Substitutions in a minibinder against a DUF4919 protein

The target was a DUF4919 domain-containing protein from Hymenobacteraceae: MKRLFFFALLLGLGLSGAFAQTISNVDLTKVYSGIADEASPFFYPPLLERYKAHDSSLTVFDYHYLYYGYTKQDGYNPYARGEGEKVAMQMVDEGKLEEARLVLLTEFEENPFNMNVIFRLGSLADMQQKPAEARQWLLKFDGLLRTILQSGDGQSEETALVVIAPQDEYPIMGVLGLETTGQGLVKNKYDVQKLKTPNEMESEKLYFNIEMPFGHMARTFTQKIVKAESRPKPVKAKKMRGTAGN

The starting binder had 65 residues: DLTEEEIEEIAVRRAEEYVDFYLSFFDDDGDTSEAVRRAMIRLFARVVKQLLRDEAEEEEEAERR

Folding the sequences together gives this model.
């Protein structure tokens, strides 16, 4: 019964990974190569446009490159939280459903992999009695969940579930029926969720690999320091006297 | 081997638990909040049901070799 939580896809099979940047079943070298190559079926710009257009033909391989490839995109910010989720909830409470939808769509454009925003858009479409739209949002939510569930079994550091944002841990625990009682950061790489027991996984812990969000935070801090040290001093703009006179 | 009724029961239970956890981060007490809660539970339960069904199908295929 417990092994039913594994979808044994071969996404990570055949890795020659001694020098590859492999995290559980995620080969980042392969992902980053595929999304950068204009001849690849995973070239990111057209793949992302298919995703945004609710293309129902996207495969588990497409979702793998979409989700993990997002960490190379300029808009990737795993710790940014817009006010849109809270504002949209207030608008729904006021009966302003379409206004809430527009707020959430703006959030989606800024982060197309925000699982909370995607789920909220699906829920809102259901409340608006738009079942086709609700299904489109739910397909995205499901695709992202399955991407994470296929990344590892969560039972060790080496087989941790791989997320690009720490907030994505909670819908995963939700679909698995697991309740957290606490969490700890281990080796600046792993967010280890302590689980209420007994549970259906018969486990006291669930391991998430957060190297990508943690590495983004460290790079952002380093770039801020380098930029501050190298910023040229302002120069007064008095050089314009005596030019054109007209 | 799970029946459809067992899948439904598991999915609704897990969805209720997750949605109530998620909503605990919002200060909201009205009837609109119950409508939102029910919509979220419906959608999350659909995801869990499909995952459980797909696991059952994968198990059947593995048994056939």
């Amino acid at each position: 019964m417990k092994r039913l939580f594994f979808f044994a896809l071969l996404l990570g099979l055949g890795l020659s990974g001694a020098f590859a940047q492999t995290i559980s079943n995620v080969d980042l070298t392969k992902v980053y190569s595929g999304i950068a190559d204009e001849a690849s079926p995973f070239f990111y710009p057209p793949l992302l446009e298919r995703y945004k257009a609710h293309d129902s033909s996207l495969t588990v391989f497409d979702y793998h490159y979409l989700y993990y490839g997002y960490t190379k995109q300029d808009g990737y910010n795993p710790y940014a939280r817009g006010e849109g989720e809270k504002v949209a909830m207030q608008m729904v409470d006021e009966g302003k459903l379409e206004e809430a939808r527009l707020v959430l769509l703006t959030e989606f454009e800024e982060n197309p992999f925000n699982m909370n925003v995607i789920f909220r858009l699906g829920s809102l479409a259901d409340m608006q009695q738009k079942p086709a739209e609700a299904r489109q949002w739910l397909l995205k939510f499901d695709g992202l969940l399955r991407t994470i569930l296929q990344s590892g079994d969560g039972q060790s550091e080496e087989t941790a579930l791989v997320v690009i944002a720490p907030q994505d841990e909670y819908p995963i625990m939700g679909v698995l029926g697991l309740e957290t009682t606490g969490q700890g950061l281990v080796k600046n790489k792993y967010d280890v969720q302590k689980l209420k027991t007994p549970n259906e996984m018969e486990s006291e812990k669930l391991y998430f690999n957060i190297e990508m969000p943690f590495g983004h935070m460290a790079r952002t801090f380093t770039q801020k320091i380098v930029k501050a040290e190298s910023r040229p001093k302002p120069v007064k703009a008095k050089k314009m006297r005596g030019t054109a006179g007209n | 081997d799970l029946t459809e009724e067992e899948i439904e029961e598991i999915a609704v239970r897990r969805a209720e638990e997750y949605v109530d956890f998620y909503l605990s981060f919002f200060d909201d007490d009205g009837d609109t909040s119950e409508a939102v809660r029910r919509a979220m539970i419906r959608l999350f339960a659909r995801v869990v049901k499909q995952l459980l069904r797909d696991e059952a199908e994968e198990e059947e295929e593995a048994e056939r070799r």

The site was mostly helical. Target residues F119, L138, F141, Y170 and V175 offered nonpolar surface, accompanied by charged D126, R146 and E200. Two binder helices, joined by a loop, lay against it. All structures and binding effects here were computed, not measured. Each mutant was compared with the template, the best design up to that point.

A39G/Q50I/E58D was predicted to weaken binding greatly, and no reliable pose emerged. All three positions lay in binder helix 2. A39 had packed against target M127, Q50 had grazed R146, and E58 had contacted target F7 and the backbone of A8. Glycine and aspartate may have destabilized the helix.

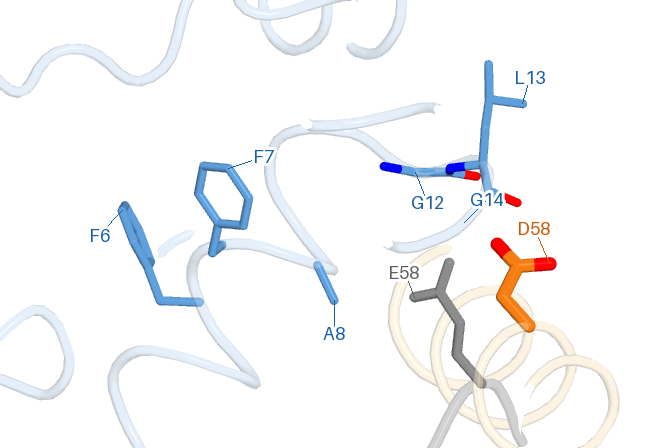
E58D near target F7 and A8, with the old side chain gray, the new orange and target residues blue. Throughout, dashed lines are the polar contacts of just the one model drawn; the description keeps to bonds found in a majority of the models.

With A35I/V36T/F44L, also in helix 2, predicted affinity fell sharply. Position 35 still only brushed target M127, while the more polar T36 lost M89. L44 kept target F119 and F141 but lost G174 and V175, and the pose shifted. Leucine perhaps could not span the surface the ring had covered.

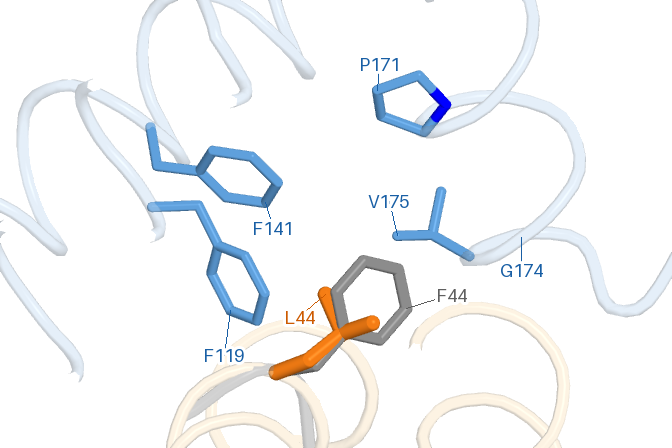
F44L beside target F119, F141, G174 and V175.

R14D/Y18K/E55L scored far below the template, without a dependable pose. In helix 1, R14 had hydrogen-bonded to the target's V175 backbone and paired with E200, while Y18 had covered Y170, P171 and G174. E55, in helix 2, had touched target L4 and F7. Reversing one charge and placing another on nonpolar surface were plausible costs.

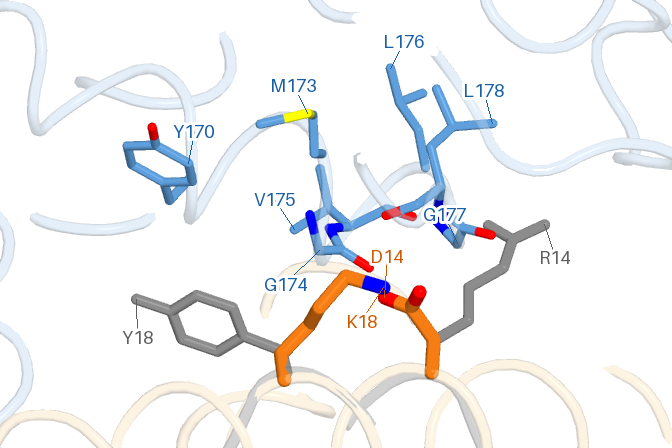
Y18K/R14D overlaid on the template pose, near target Y170, G174 and V175.

Predicted binding was much weaker for Y18F/F44A/V47A, which could not be placed confidently. F18 retained a ring, but the alanines removed bulk that had met target F119, F141, V175 and L138, probably hollowing out the interface.

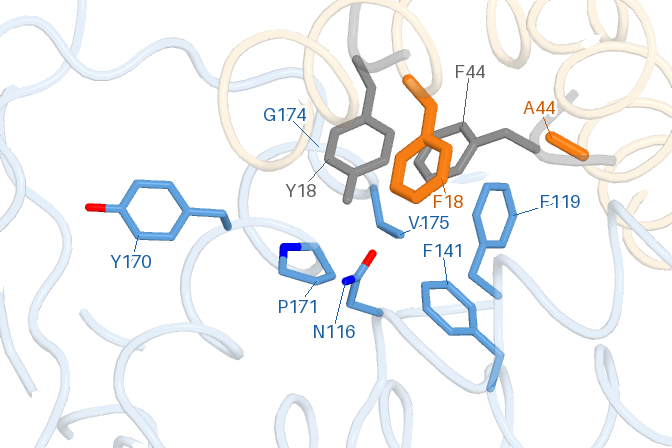
Y18F/F44A among target F119, F141, Y170 and V175.

Y22F/F26I/E58A lowered predicted affinity. In helix 1, F22 still packed against target N116 and R120 but lacked the hydroxyl that had bonded to E85. I26 kept target M89 while trading E85 and K86 for R120, and A58 lost its contacts. Binder R46 also approached target R135, a possible source of repulsion.

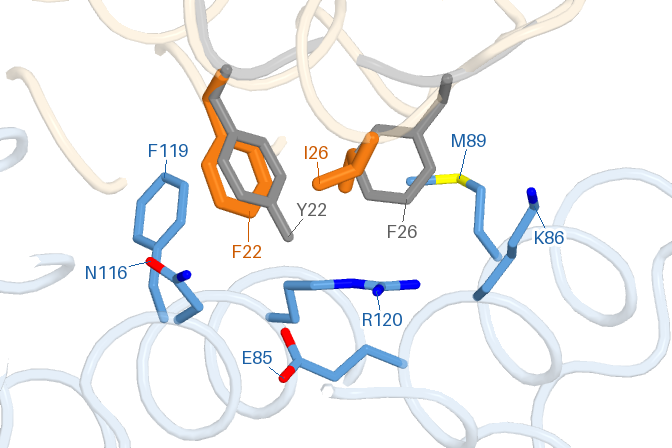
Y22F/F26I near target E85, M89, N116 and R120.

R14L/F26Q/L51A was predicted to weaken binding severely, leaving the pose uncertain. Leucine could not reproduce arginine's polar bonds, glutamine replaced a ring beside target M89, and alanine shortened a helix 2 side chain that had reached target L149 and V175. Any of these could have mattered.

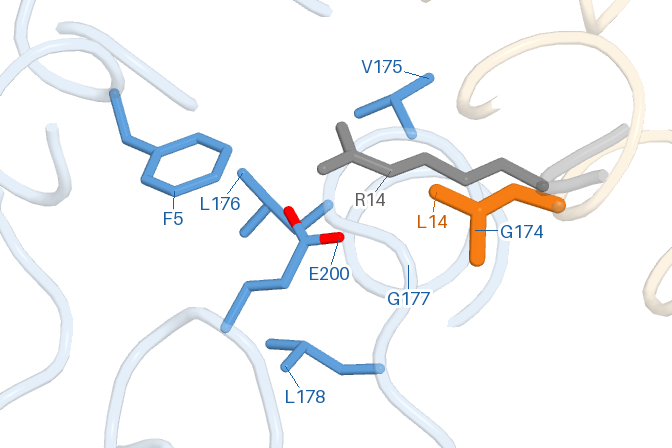
R14L overlaid on the template pose, near target V175 and E200.

A39N/V48I scored far below the template and gave no trustworthy pose. Both substitutions enlarged helix 2 side chains already touching the target, A39 at M127 and V48 at V175, so crowding was one possible explanation.

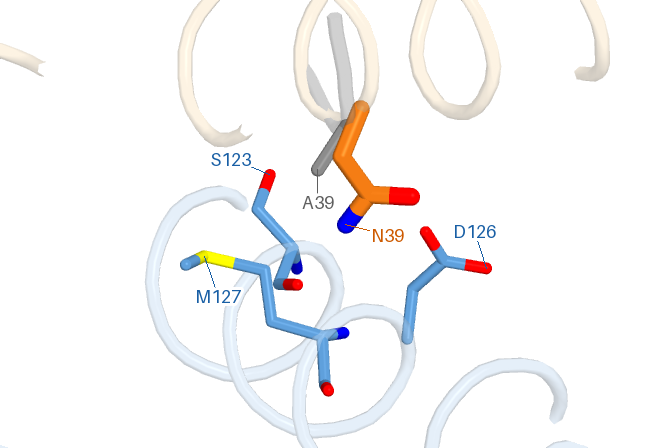
A39N overlaid on the template pose, beside target S123, D126 and M127.

For R14L/R46V/D54E, predicted affinity fell steeply, again with an unresolved pose. Besides removing R14's charge, the mutant shortened the helix 2 side chain against target L138 and lengthened the acid paired with target R146. Their separate effects remained unknown.

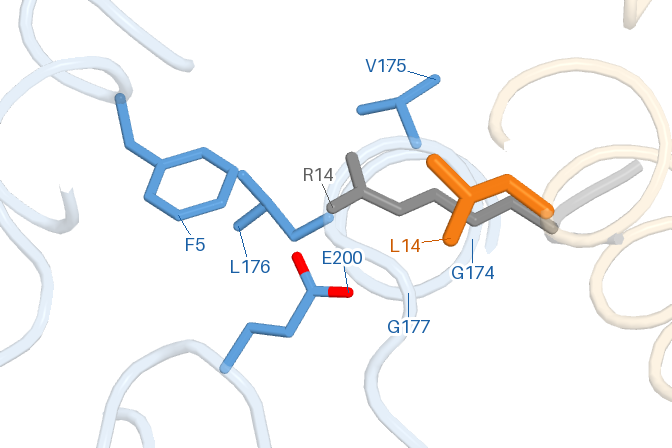
R14L overlaid on the template pose, beside target V175, L176 and G177.

R14S/E59W had much weaker predicted binding and no reliable placement. E59, late in helix 2, had made no stable target contact. Suspicion therefore fell on serine, which was uncharged and probably too short to replace arginine, although the bulky tryptophan could have contributed.

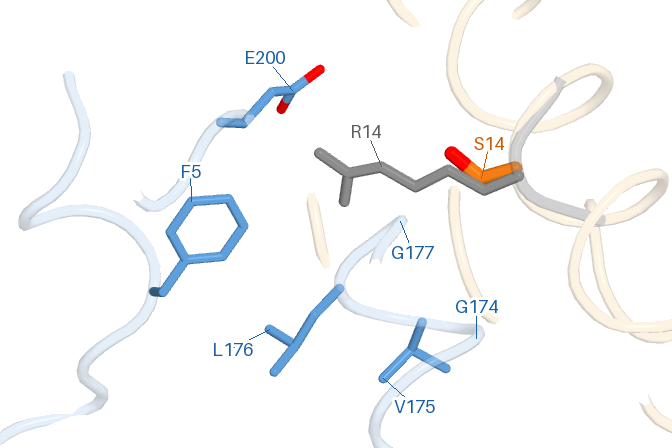
R14S overlaid on the template pose, near target V175 and E200.

R14I/F44I also scored far below the template, with no convincing pose. Isoleucine offered neither R14's polar bonds nor F44's broad ring, so the mutant likely disturbed both helices' contacts around target V175.

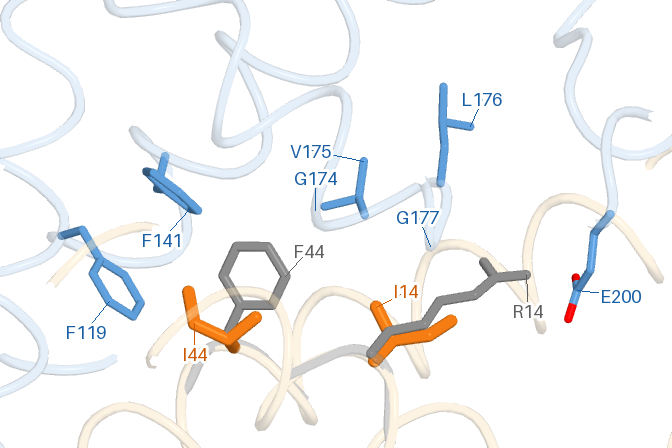
R14I/F44I overlaid on the template pose, near target F141, V175 and E200.

With L43F/R46Q, predicted affinity rose. In helix 2, F43 kept target F119, G122 and L138 and exchanged S123 and D126 for W137 and F141, suggesting that a ring suited this aromatic pocket. Q46 still touched target L138 while removing a positive charge from the vicinity of R135. Binder Y18 and Y22 gained target F119, although some contacts vanished, including R13's salt bridge to E200. Either substitution could have helped, and both entered the template.

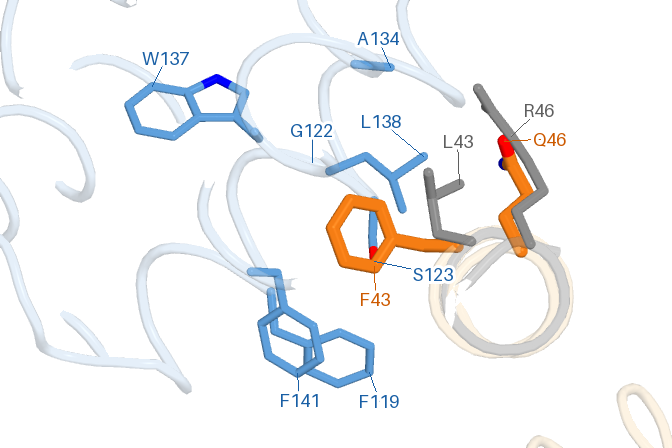
L43F/R46Q among target F119, W137, L138 and F141.

Against this new template, R14S/Y22I was predicted to weaken binding greatly. S14 lost the hydrogen bond to target V175 and only skimmed the surface. I22 lost target F119 and scarcely reached N116 and R120. Both shorter side chains apparently left helix 1 poorly supported.

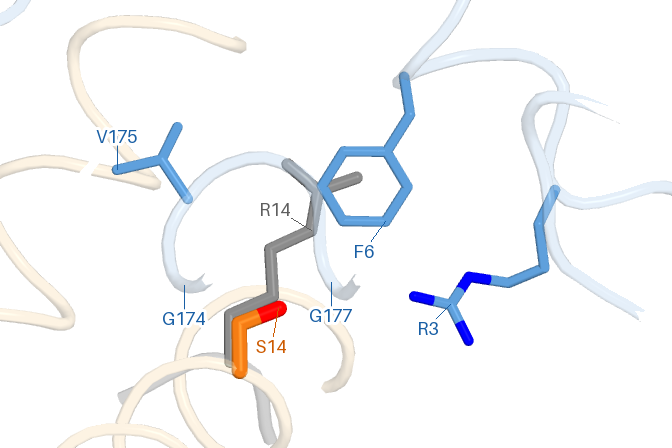
R14S near target G174, V175 and G177, with the template binder overlaid on the mutant's pose.

Y22F/G30I/D31N scored above the template. F22 preserved the packing against target N116, F119 and R120. In the loop, I30 reached target K86 and M89, where glycine had made no lasting contact, while N31 grazed D93 as aspartate had. Binder R13 regained target E200, F25 gained Y170 and F26 gained Q167. Added loop packing was a plausible benefit, though it was not tested alone. All three substitutions were carried forward.

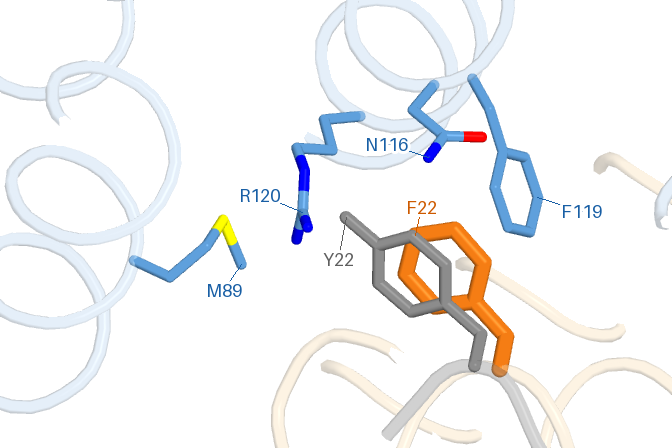
Y22F beside target N116, F119 and R120.

F43I/V47I/D54S left predicted affinity essentially unchanged, and the template stayed. I43 gave up target W137, L138 and F141 for S123 and D126, while I47 maintained contact with L138 and F141. S54 replaced the salt bridge to target R146 with a hydrogen bond, and binder Q50 added another. These exchanges may have balanced out.

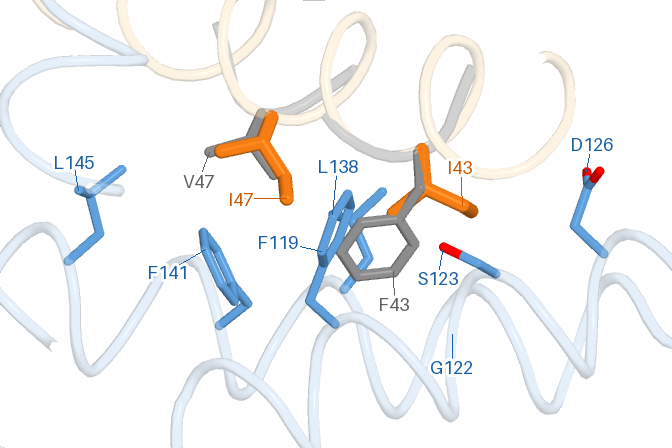
F43I/V47I among target F119, S123, L138 and F141.

F21S/V47A scored about level with the template and was not adopted. In helix 1, S21 lost target Y170, as did binder F25 and F26. A47 kept target F141 but lost L138. The contacts did not explain this tolerance, but the result suggested that V47A alone had not caused the earlier Y18F/F44A/V47A decline.

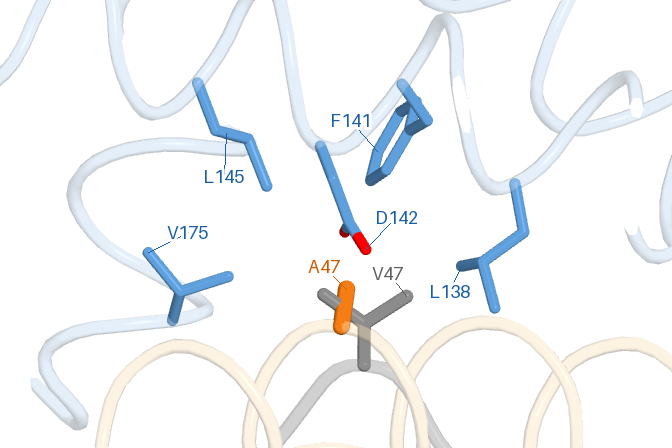
V47A beside target L138 and F141.

Predicted binding was far weaker with M40F/F43K, and no credible pose was found. Both helix 2 positions had packed against target F119. The rigid ring at 40 might have crowded it, while lysine at 43 would have brought a charge into a largely nonpolar pocket.

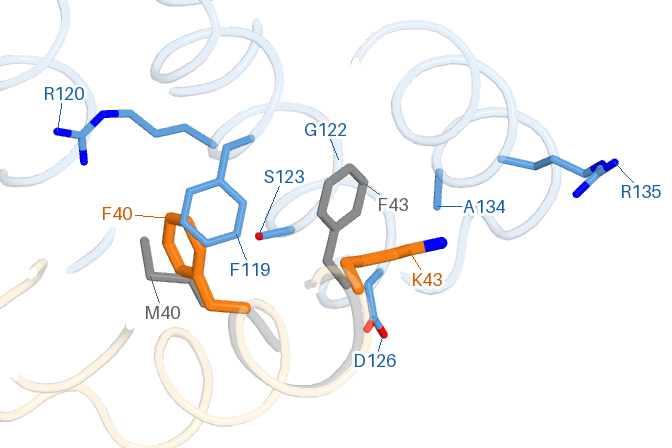
M40F/F43K overlaid on the template pose, near target F119, R120 and G122.

The best design carried Y22F/G30I/D31N/L43F/R46Q. It had a confidently modelled interface and stronger predicted binding than the start: DLTEEEIEEIAVRRAEEYVDFFLSFFDDDINTSEAVRRAMIRFFAQVVKQLLRDEAEEEEEAERR

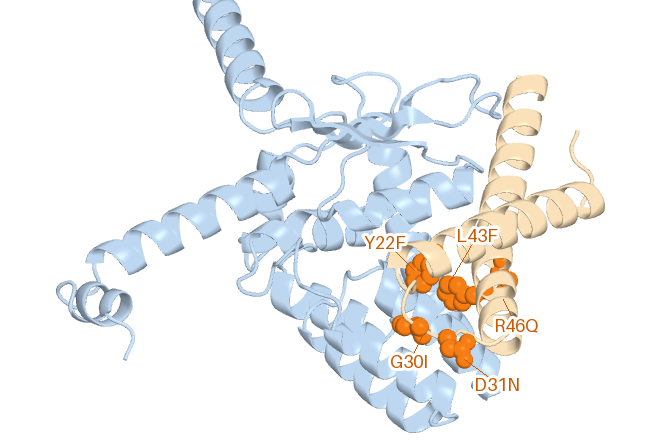
The final complex, target pale blue and binder pale orange, with side chains that differed from the start as orange spheres.

The predictions favored a nonpolar center on helix 2, with phenylalanine at binder position 44 against target F119, F141 and V175, and a hydrophobic residue at 43, where phenylalanine and isoleucine both appeared workable. On helix 1, they favored arginine at 14, reaching the target's V175 backbone and E200, and aromatic rings at 18 and 22. Every mutant that replaced R14 or F44 had far weaker predicted binding, although each carried other substitutions too.

Around that center, the best model placed binder I30 against target K86 and M89, L51 against L149 and V175, and R42 and D54 opposite D126 and R146. Positions 21, 47 and 54 tolerated change in the combinations tried. With the caution that no substitution was tested singly, the predictions argued against shrinking 14 or 44, putting a charge at 18 or 43, and replacing the small A39 or flexible M40.